# Editing a minibinder against a DUF523 protein

Our target is a DUF523 domain-containing protein from Bacillota.

Target sequence: MILVSSCLAGIECRYNGSHAASQKIRRLIEENKAVMACPELLGGFTTPREPAEIIGGTGEDVLSGKAKIITASGEDVTGLYVEGAAKTLAYAEEIQASAVILKENSPSCGSSFIYNGDFSGQKIAGNGVTSALLKQAGYRVISEHQLDDII

Starting binder: MLSRRERRRLEVILILIEILEQYEEQMREAREQGLPPYEKLTRKHYRLMRERVRRRAREFLREQ

Here is the predicted structure of the unmutated complex.
């Protein structure tokens, strides 16, 4: 069973995009090969929510207490993101996930790139906090840009 | 008093309930956007997850 971020499985992505990634994700869900969850909602966020970026490093640095996750308005939301990551790991264990597909560039879910913390649109190589925790636990984590590695 | 193992099992049940709530929101969004095939698919997964919650709860009660 594959765990897929709800953001990638959202209605707007699946119906607005003729993107191969959206169609592949829809097919996995239709075939009962994937289940959906949102790590940020598991952390207690509601919708809509402010953009947030990691300040002072990557997701690994957040997990070790060296970095924080701050919203555009300056609110410290580190604890909510860490809790969401822990719950996502627990869910991946519950379903015995064979892989996890998360949205790129997110401070939670980025698996190759994250924003650099300046709210400037600039990216750095690194993991979001959920991706970091899952990889440390031995899970295969990929983005919507890497679906050919599974299909 | 609950053991650490029993507490962790309850935490998993609560996480599964949170995921059911996410599925409810997705079904609401699909209905609002007029997307019956997506709503039907999400409802199928909702029902499967609800049965998993019930099973985990029954297992927990049997171990008491």
């Amino acid at each position: 069973m594959i765990l897929v971020s709800s953001c990638l499985a959202g209605i707007e992505c699946r119906y607005n995009g003729s993107h191969a990634a959206s169609q592949k994700i829809r097919r996995l869900i239709e075939e009962n090969k994937a289940v959906m969850a949102c790590p940020e909602l598991l952390g207690g966020f509601t919708t809509p929510r402010e953009p947030a970026e990691i300040i002072g490093g990557t997701g690994e640095d957040v997990l070790s207490g060296k970095a924080k996750i701050i919203t555009a308005s300056g609110e410290d939301v580190t604890g909510l993101y860490v809790e969401g990551a822990a719950k996502t790991l627990a869910y991946a264990e519950e379903i015995q996930a064979s892989a996890v597909i998360l949205k790129e560039n997110s401070p939670s879910c980025g698996s190759s790139f994250i924003y650099n913390g300046d709210f400037s649109g600039q990216k750095i190589a690194g993991n979001g906090v959920t991706s970091a925790l899952l990889k440390q636990a031995g899970y295969r984590v990929i983005s919507e840009h890497q679906l050919d590695d599974i299909i | 008093m609950l053991s650490r193992r029993e507490r962790r099992r309850l935490e998993v049940i609560l996480i599964l309930i949170e995921i059911l709530e996410q599925y409810e929101e997705q079904m609401r969004e699909a209905r609002e956007q007029g997307l019956p095939p997506y709503e039907k698919l999400t409802r199928k997964h909702y029902r499967l997850m609800r049965e998993r919650v019930r099973r985990r709860a029954r297992e927990f009660l049997r171990e008491q």

Every structure here is computed, and every rise, fall or tie in affinity is an estimate rather than a measurement.

## Trial 1: H45F

We begin with H45F in the binder's second helix, and predicted affinity is lower than for the starting design, our first reference. His45 touches the target's Ile29 and hydrogen-bonds to its backbone. Phenylalanine is bulkier and cannot make that bond; either might matter, but the variant's placement is too uncertain to tell.

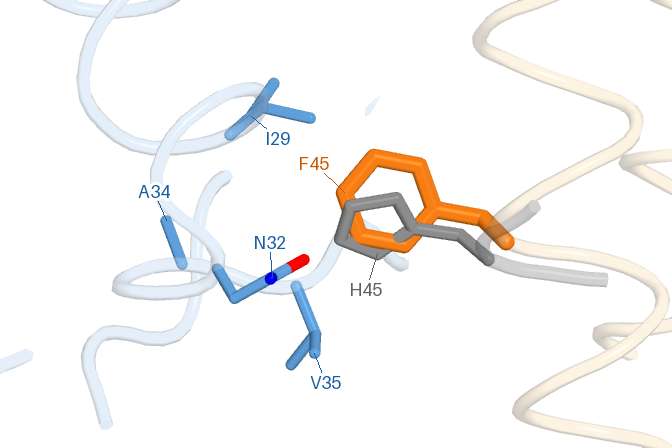
H45F beside target Ile29, Ala34 and Val35, with the old side chain gray, the new one orange and target residues blue. In every panel, a dashed line is a polar contact in that particular model; the text follows the consensus of the predictions, so the two can differ.

## Trial 2: I15W/L16S

With I15W/L16S, in the first helix, predicted affinity is far lower. In the reference, Ile15 rests on the target's Lys87 and Leu16 on its Tyr91. The variant has no reliable docking position, so we can only suspect that tryptophan crowds this helical surface, that serine covers too little of it, or both.

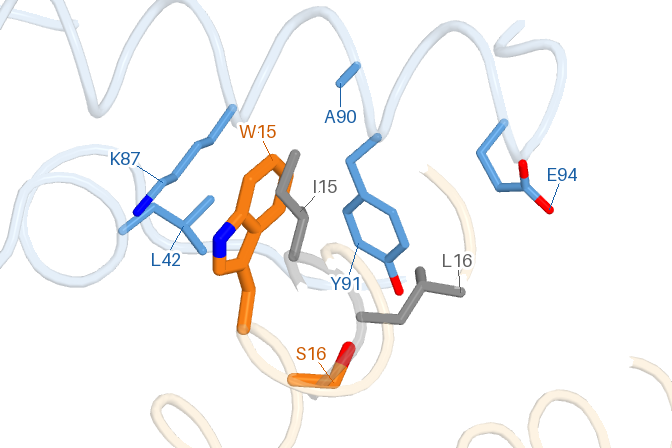
I15W/L16S near target Lys87, Ala90 and Tyr91.

## Trial 3: Q22M/Y38F

Q22M/Y38F leaves predicted affinity about the same. Both edits give up hydrogen bonds to the target's backbone, Gln22's to Cys38 and Tyr38's to Ala9. In exchange, Met22 spreads across target Ala37, Cys38, Leu41 and Leu42, while Phe38 leaves target Ile11 for Ala9, Gly10 and Met36. Gains and losses may be cancelling, and we keep the reference.

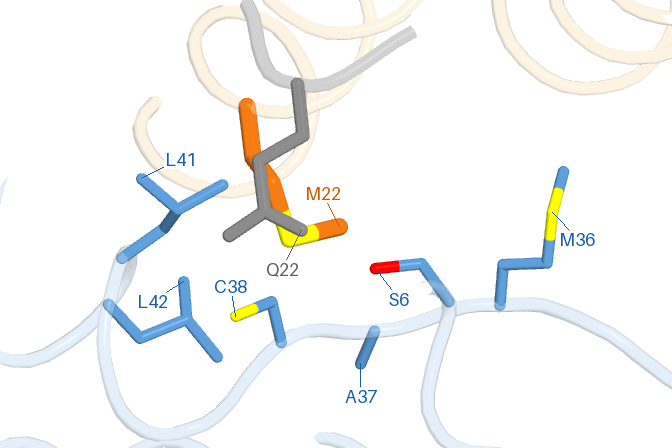
Q22M among target Ala37, Cys38, Leu41 and Leu42.

## Trial 4: E18I/Q26H

Predicted affinity is lower for E18I/Q26H. The binder's Glu18 touches target Leu42 and forms a salt bridge with Lys87, whereas isoleucine keeps only the Leu42 contact. His26 preserves Gln26's hydrogen bond to target Ser6, so the missing charge pair is the likelier explanation.

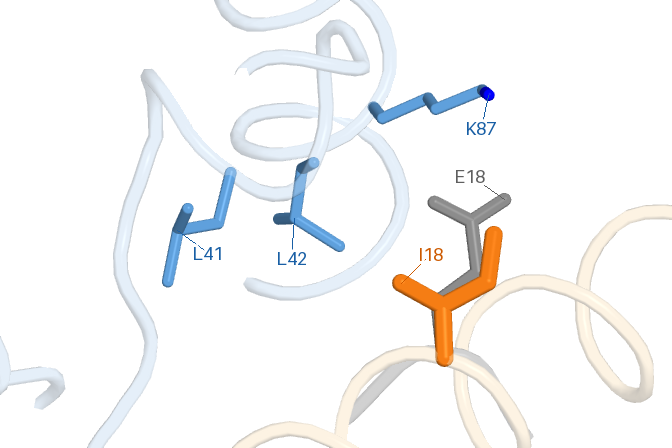
E18I near target Leu42 and Lys87.

## Trial 5: L16F/L41F

Next comes L16F/L41F, and predicted affinity is again lower. The binder's Leu16 lies against target Tyr91, and its Leu41 against target Ile29 and Glu30. Rigid rings may fit less well than these leucines, but without a dependable model of the complex we cannot locate the problem.

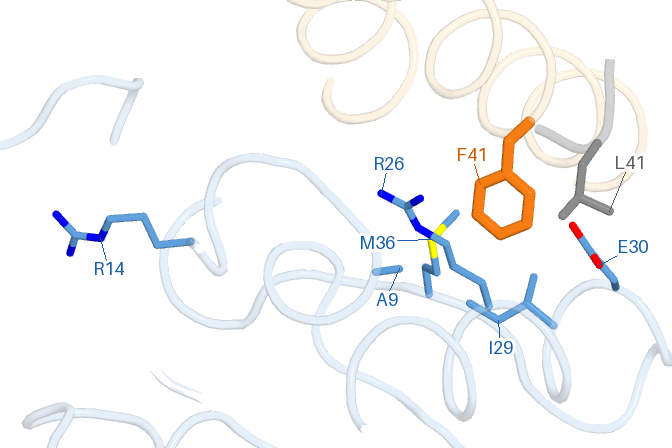
The binder's L41F near target Arg26, Ile29 and Glu30.

## Trial 6: Y38F

Y38F alone gives higher predicted affinity and becomes the reference. Removing the hydroxyl costs this second-helix residue its bond to the backbone of target Ala9, and the ring now sits against Ala9, Gly10 and Arg26. Perhaps it settles better without a polar group to accommodate. This also suggests that Q22M offset the benefit in trial 3.

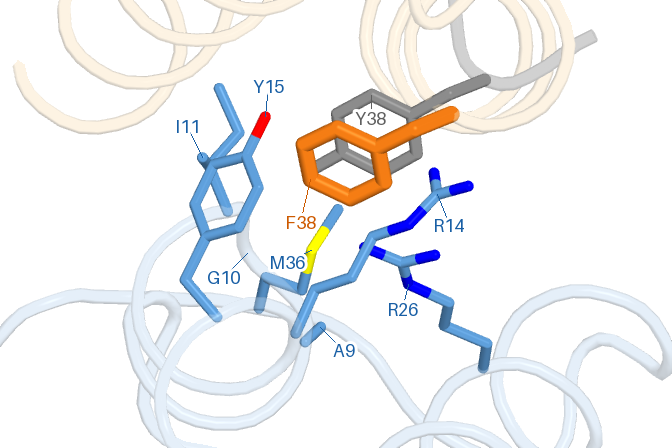
Y38F beside target Ala9, Gly10, Ile11 and Arg26.

## Trial 7: E18R/Q22N

For E18R/Q22N, predicted affinity is lower. Arg18 still touches target Leu42, but a positive side chain cannot pair with Lys87. Asn22, shorter than glutamine, keeps target Leu41 and loses Cys38, backbone bond included. A new hydrogen bond from the binder's Glu25 to target Thr47 apparently does not compensate.

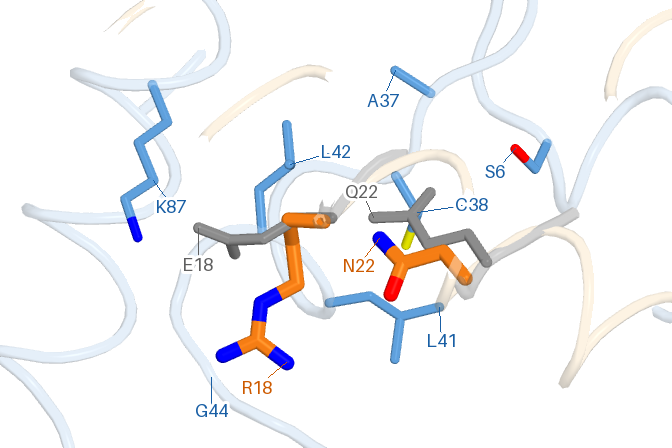
E18R/Q22N near target Cys38, Leu41, Leu42 and Lys87.

## Trial 8: E18L/I19M

E18L/I19M makes predicted affinity far lower, and the variant cannot be placed with confidence. Leucine has no charge to offer target Lys87, and methionine replaces the branched Ile19 that fits against target Ala37 and Tyr91. Either change could contribute.

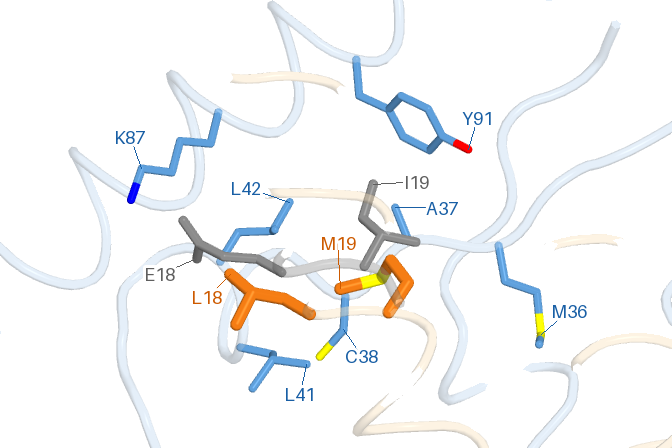
E18L/I19M near target Ala37, Leu42, Lys87 and Tyr91.

## Trial 9: E29Y/H45Y

With E29Y/H45Y, predicted affinity is far lower too. Yet Tyr29 rests on target Ile11, which Glu29 only grazed. Tyr45 keeps histidine's bond to the target's Ile29 backbone, adds one to Ala34, and reaches Val35 and Met36.

Those contacts do not explain the drop. Elsewhere, binder Glu18 and Arg52 lose their packing against target Leu42 and Glu94, respectively, so a larger ring might be shifting the whole binder.

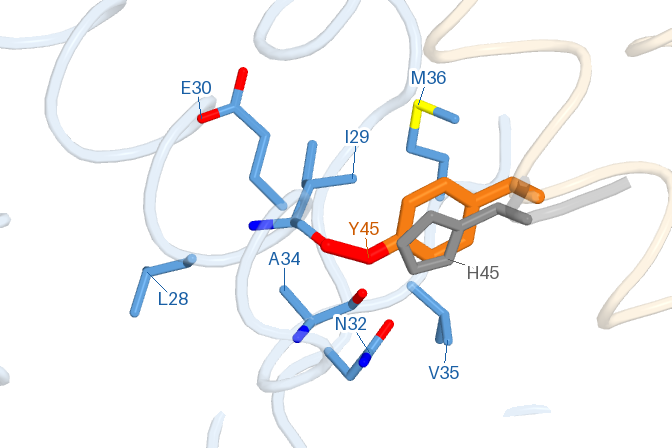
H45Y beside target Ile29, Ala34, Val35 and Met36.

## Trial 10: E18R/I19L

Predicted affinity is far lower with E18R/I19L, and no trustworthy binding arrangement emerges. Arginine reverses the charge that paired with target Lys87. Leucine branches differently from Ile19 and may fit target Ala37 and Tyr91 less well, though we cannot separate the effects.

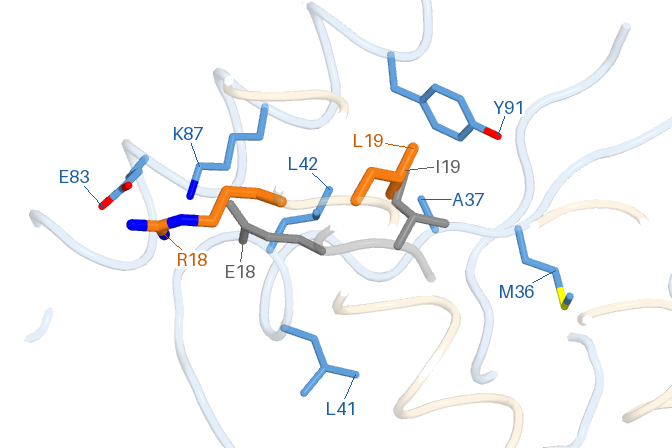
E18R/I19L near target Ala37, Lys87 and Tyr91.

## Trial 11: V12R/F38N

V12R/F38N brings lower predicted affinity. In the first helix, Arg12 trades valine's contact with target Glu94 for a salt bridge to Glu93. Meanwhile, Asn38 only brushes target Ala9 and Gly10 and no longer reaches Arg26. An exposed salt bridge is probably poor repayment for that lost packing.

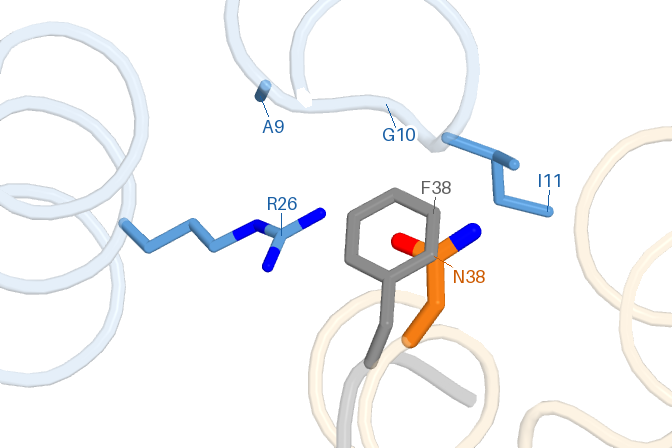
F38N near target Ala9, Gly10 and Arg26.

## Trial 12: I15W/L35K

Now take I15W/L35K: predicted affinity is far lower, and the binder's position is uncertain. Tryptophan replaces the isoleucine against target Lys87, while lysine charges a loop position that touched target Ile11 in the starting design. Both pairs containing I15W fare badly, which casts suspicion on its bulk without isolating it.

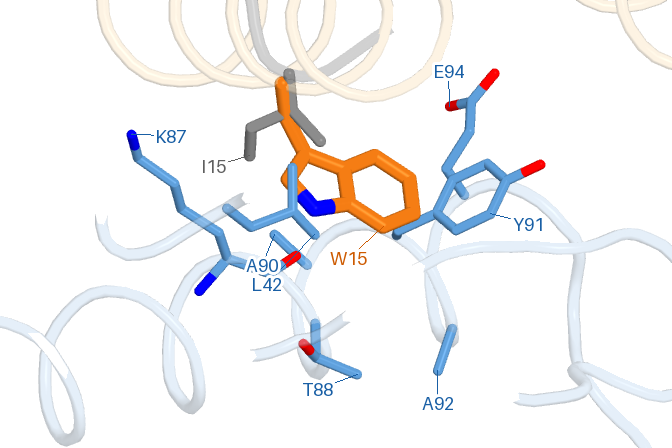
I15W near target Lys87, Ala90 and Tyr91, with the variant laid onto the earlier design's pose.

## Trial 13: R8E/E18R

For R8E/E18R, predicted affinity is far lower, with no convincing model of the complex. Arg8, early in the first helix, only skims target Glu93, while Glu18 pairs with target Lys87. Both reversals could bring like charges together, a plausible source of repulsion.

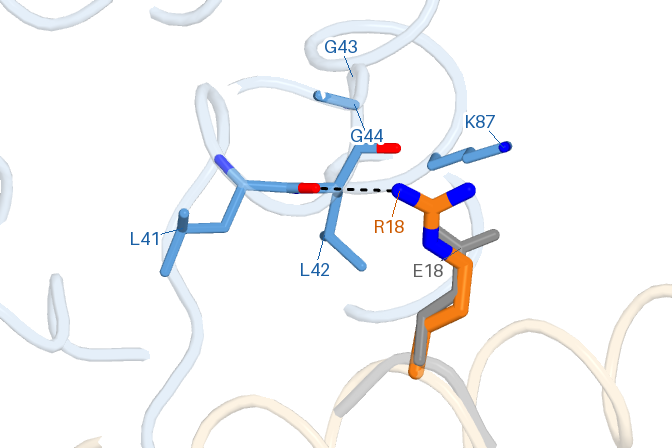
E18R near target Leu42 and Lys87.

## Trial 14: E29Y/P37E

E29Y/P37E gives higher predicted affinity, so we carry both edits forward. Glu29 only grazed target Ile11, and Tyr29, Pro37 and Glu37 all lack a persistent target contact here. The binder's His45 gains a contact with target Met36, but the contacts leave the improvement largely unexplained.

Since Tyr29 is tolerated here, H45Y becomes the stronger suspect in trial 9.

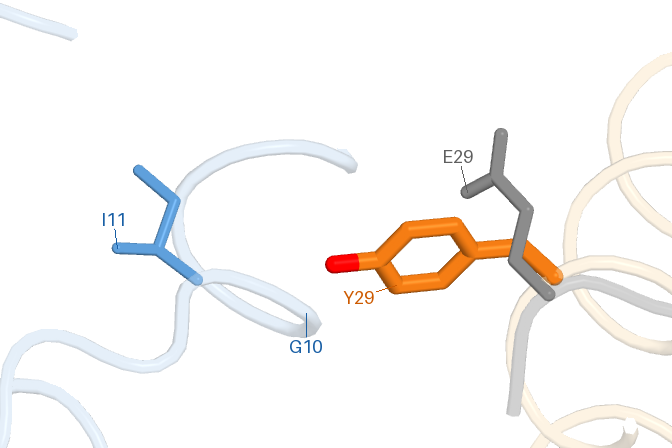
E29Y near target Gly10 and Ile11.

## Trial 15: E18D/H45N

Predicted affinity is higher for E18D/H45N, our next reference. Asp18 gives up target Leu42 but keeps the salt bridge to Lys87, and the binder's Ile19 moves from target Ala37 to Leu42. Asn45 exchanges histidine's bond to the target's Ile29 for backbone bonds to Ala34 and Met36, and touches Val35.

A small amide can both donate and accept hydrogen bonds, which plausibly suits this target strand. Still, the credit belongs to the pair.

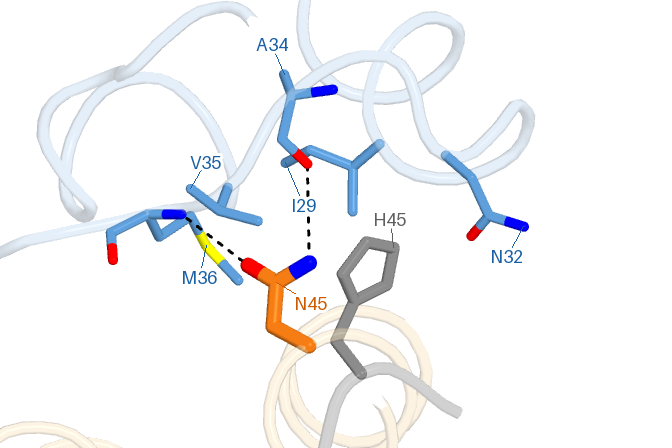
H45N beside target Ile29, Ala34, Val35 and Met36.

## Trial 16: Y29L/L35N

With Y29L/L35N, predicted affinity is essentially unchanged, and the reference stays. Tyr29 by now lies against target Thr47, and leucine does the same. In the loop, Leu35 has no lasting contact, and asparagine only brushes target Gly10 and Ile11. Neither position seems very demanding.

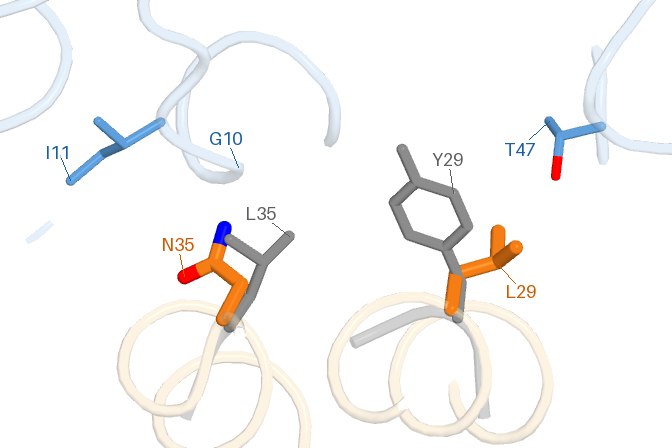
Y29L/L35N near target Gly10, Ile11 and Thr47.

## Trial 17: I15L/Q22M

I15L/Q22M yields higher predicted affinity and becomes the reference. Leu15 keeps isoleucine's contacts with target Lys87 and Ala90 and adds Tyr91. Met22 loses glutamine's backbone bond but covers the same hydrophobic patch of target Ala37, Cys38, Leu41 and Leu42.

Better nonpolar packing is a reasonable reading. Given trial 3, though, methionine may depend on its neighbors, or leucine may supply the gain.

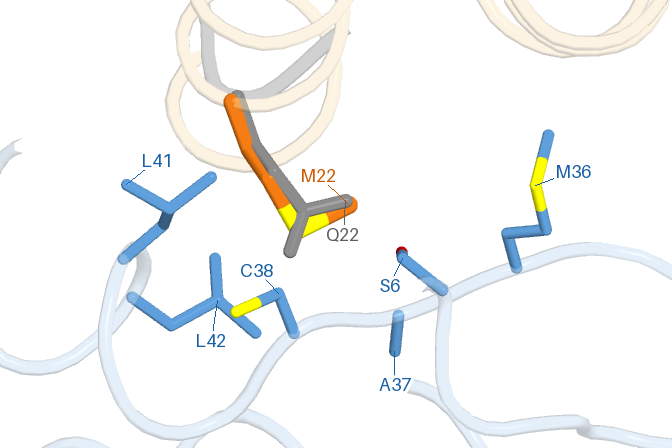
Q22M among target Ala37, Cys38, Leu41 and Leu42.

## Trial 18: Y29V

Y29V leaves predicted affinity about level, so we retain tyrosine. Valine touches target Thr47 just as the ring does, and the binder's Leu48 picks up target Asn32. As with leucine earlier, a smaller nonpolar side chain appears sufficient.

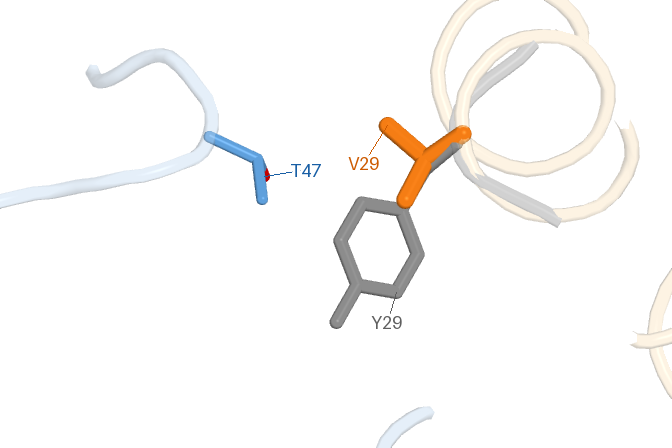
Y29V beside target Thr47.

## The resulting design

The best design comes from trial 17 and carries I15L/E18D/Q22M/E29Y/P37E/Y38F/H45N. Its predicted affinity is far higher than the starting design's, and its interface is modelled with confidence.

Final binder: MLSRRERRRLEVILLLIDILEMYEEQMRYAREQGLPEFEKLTRKNYRLMRERVRRRAREFLREQ

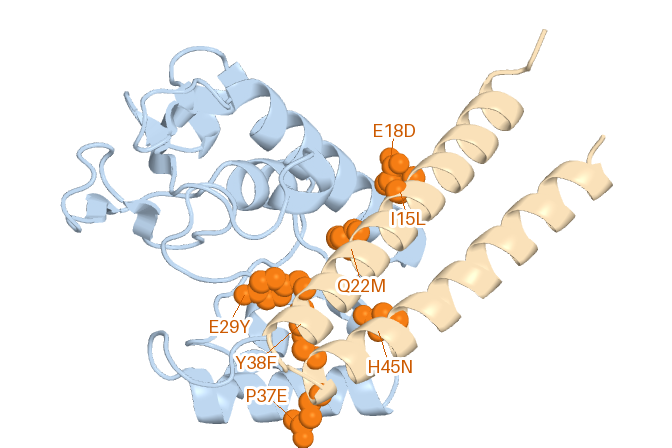
The final complex, with the target pale blue, the binder pale orange and side chains that differ from the start as orange spheres.

## What this target wants

Along the binder's first helix, the predictions favor medium-sized hydrophobic side chains: Leu15 against target Lys87, Ala90 and Tyr91, Ile19 against Leu42 and Tyr91, and Met22 on the patch around Cys38. They also favor an acid at position 18 to pair with target Lys87. Every variant without that acid has lower predicted affinity, although each carries a second edit.

In the second helix, they favor phenylalanine at 38 against target Ala9 and Gly10, the only gain isolated by a single edit. Position 45 seems to suit a compact polar residue that bonds to the backbone of the target's Ala34 to Met36 strand.

Other contacts persist without being tested individually. The binder's Tyr23 bonds to the target's Met36 backbone, Gln26 bonds to Ser6, Leu41 rests on Ile29, and Arg52 and Arg56 pair with Glu94. In the final model, binder Glu37 also pairs with target Arg26, despite lying near the like-charged Glu12. Position 29 accepts tyrosine, leucine or valine.

The predictions disfavor phenylalanine or tyrosine at 45. With the caution that paired edits deserve, they also argue against tryptophan at 15, replacing Leu16 or Ile19, enlarging the binder's Leu41, and asparagine at 22 or 38. Throughout, they favor side chains that fit their patch of the target, and extra contacts alone do not ensure higher predicted affinity.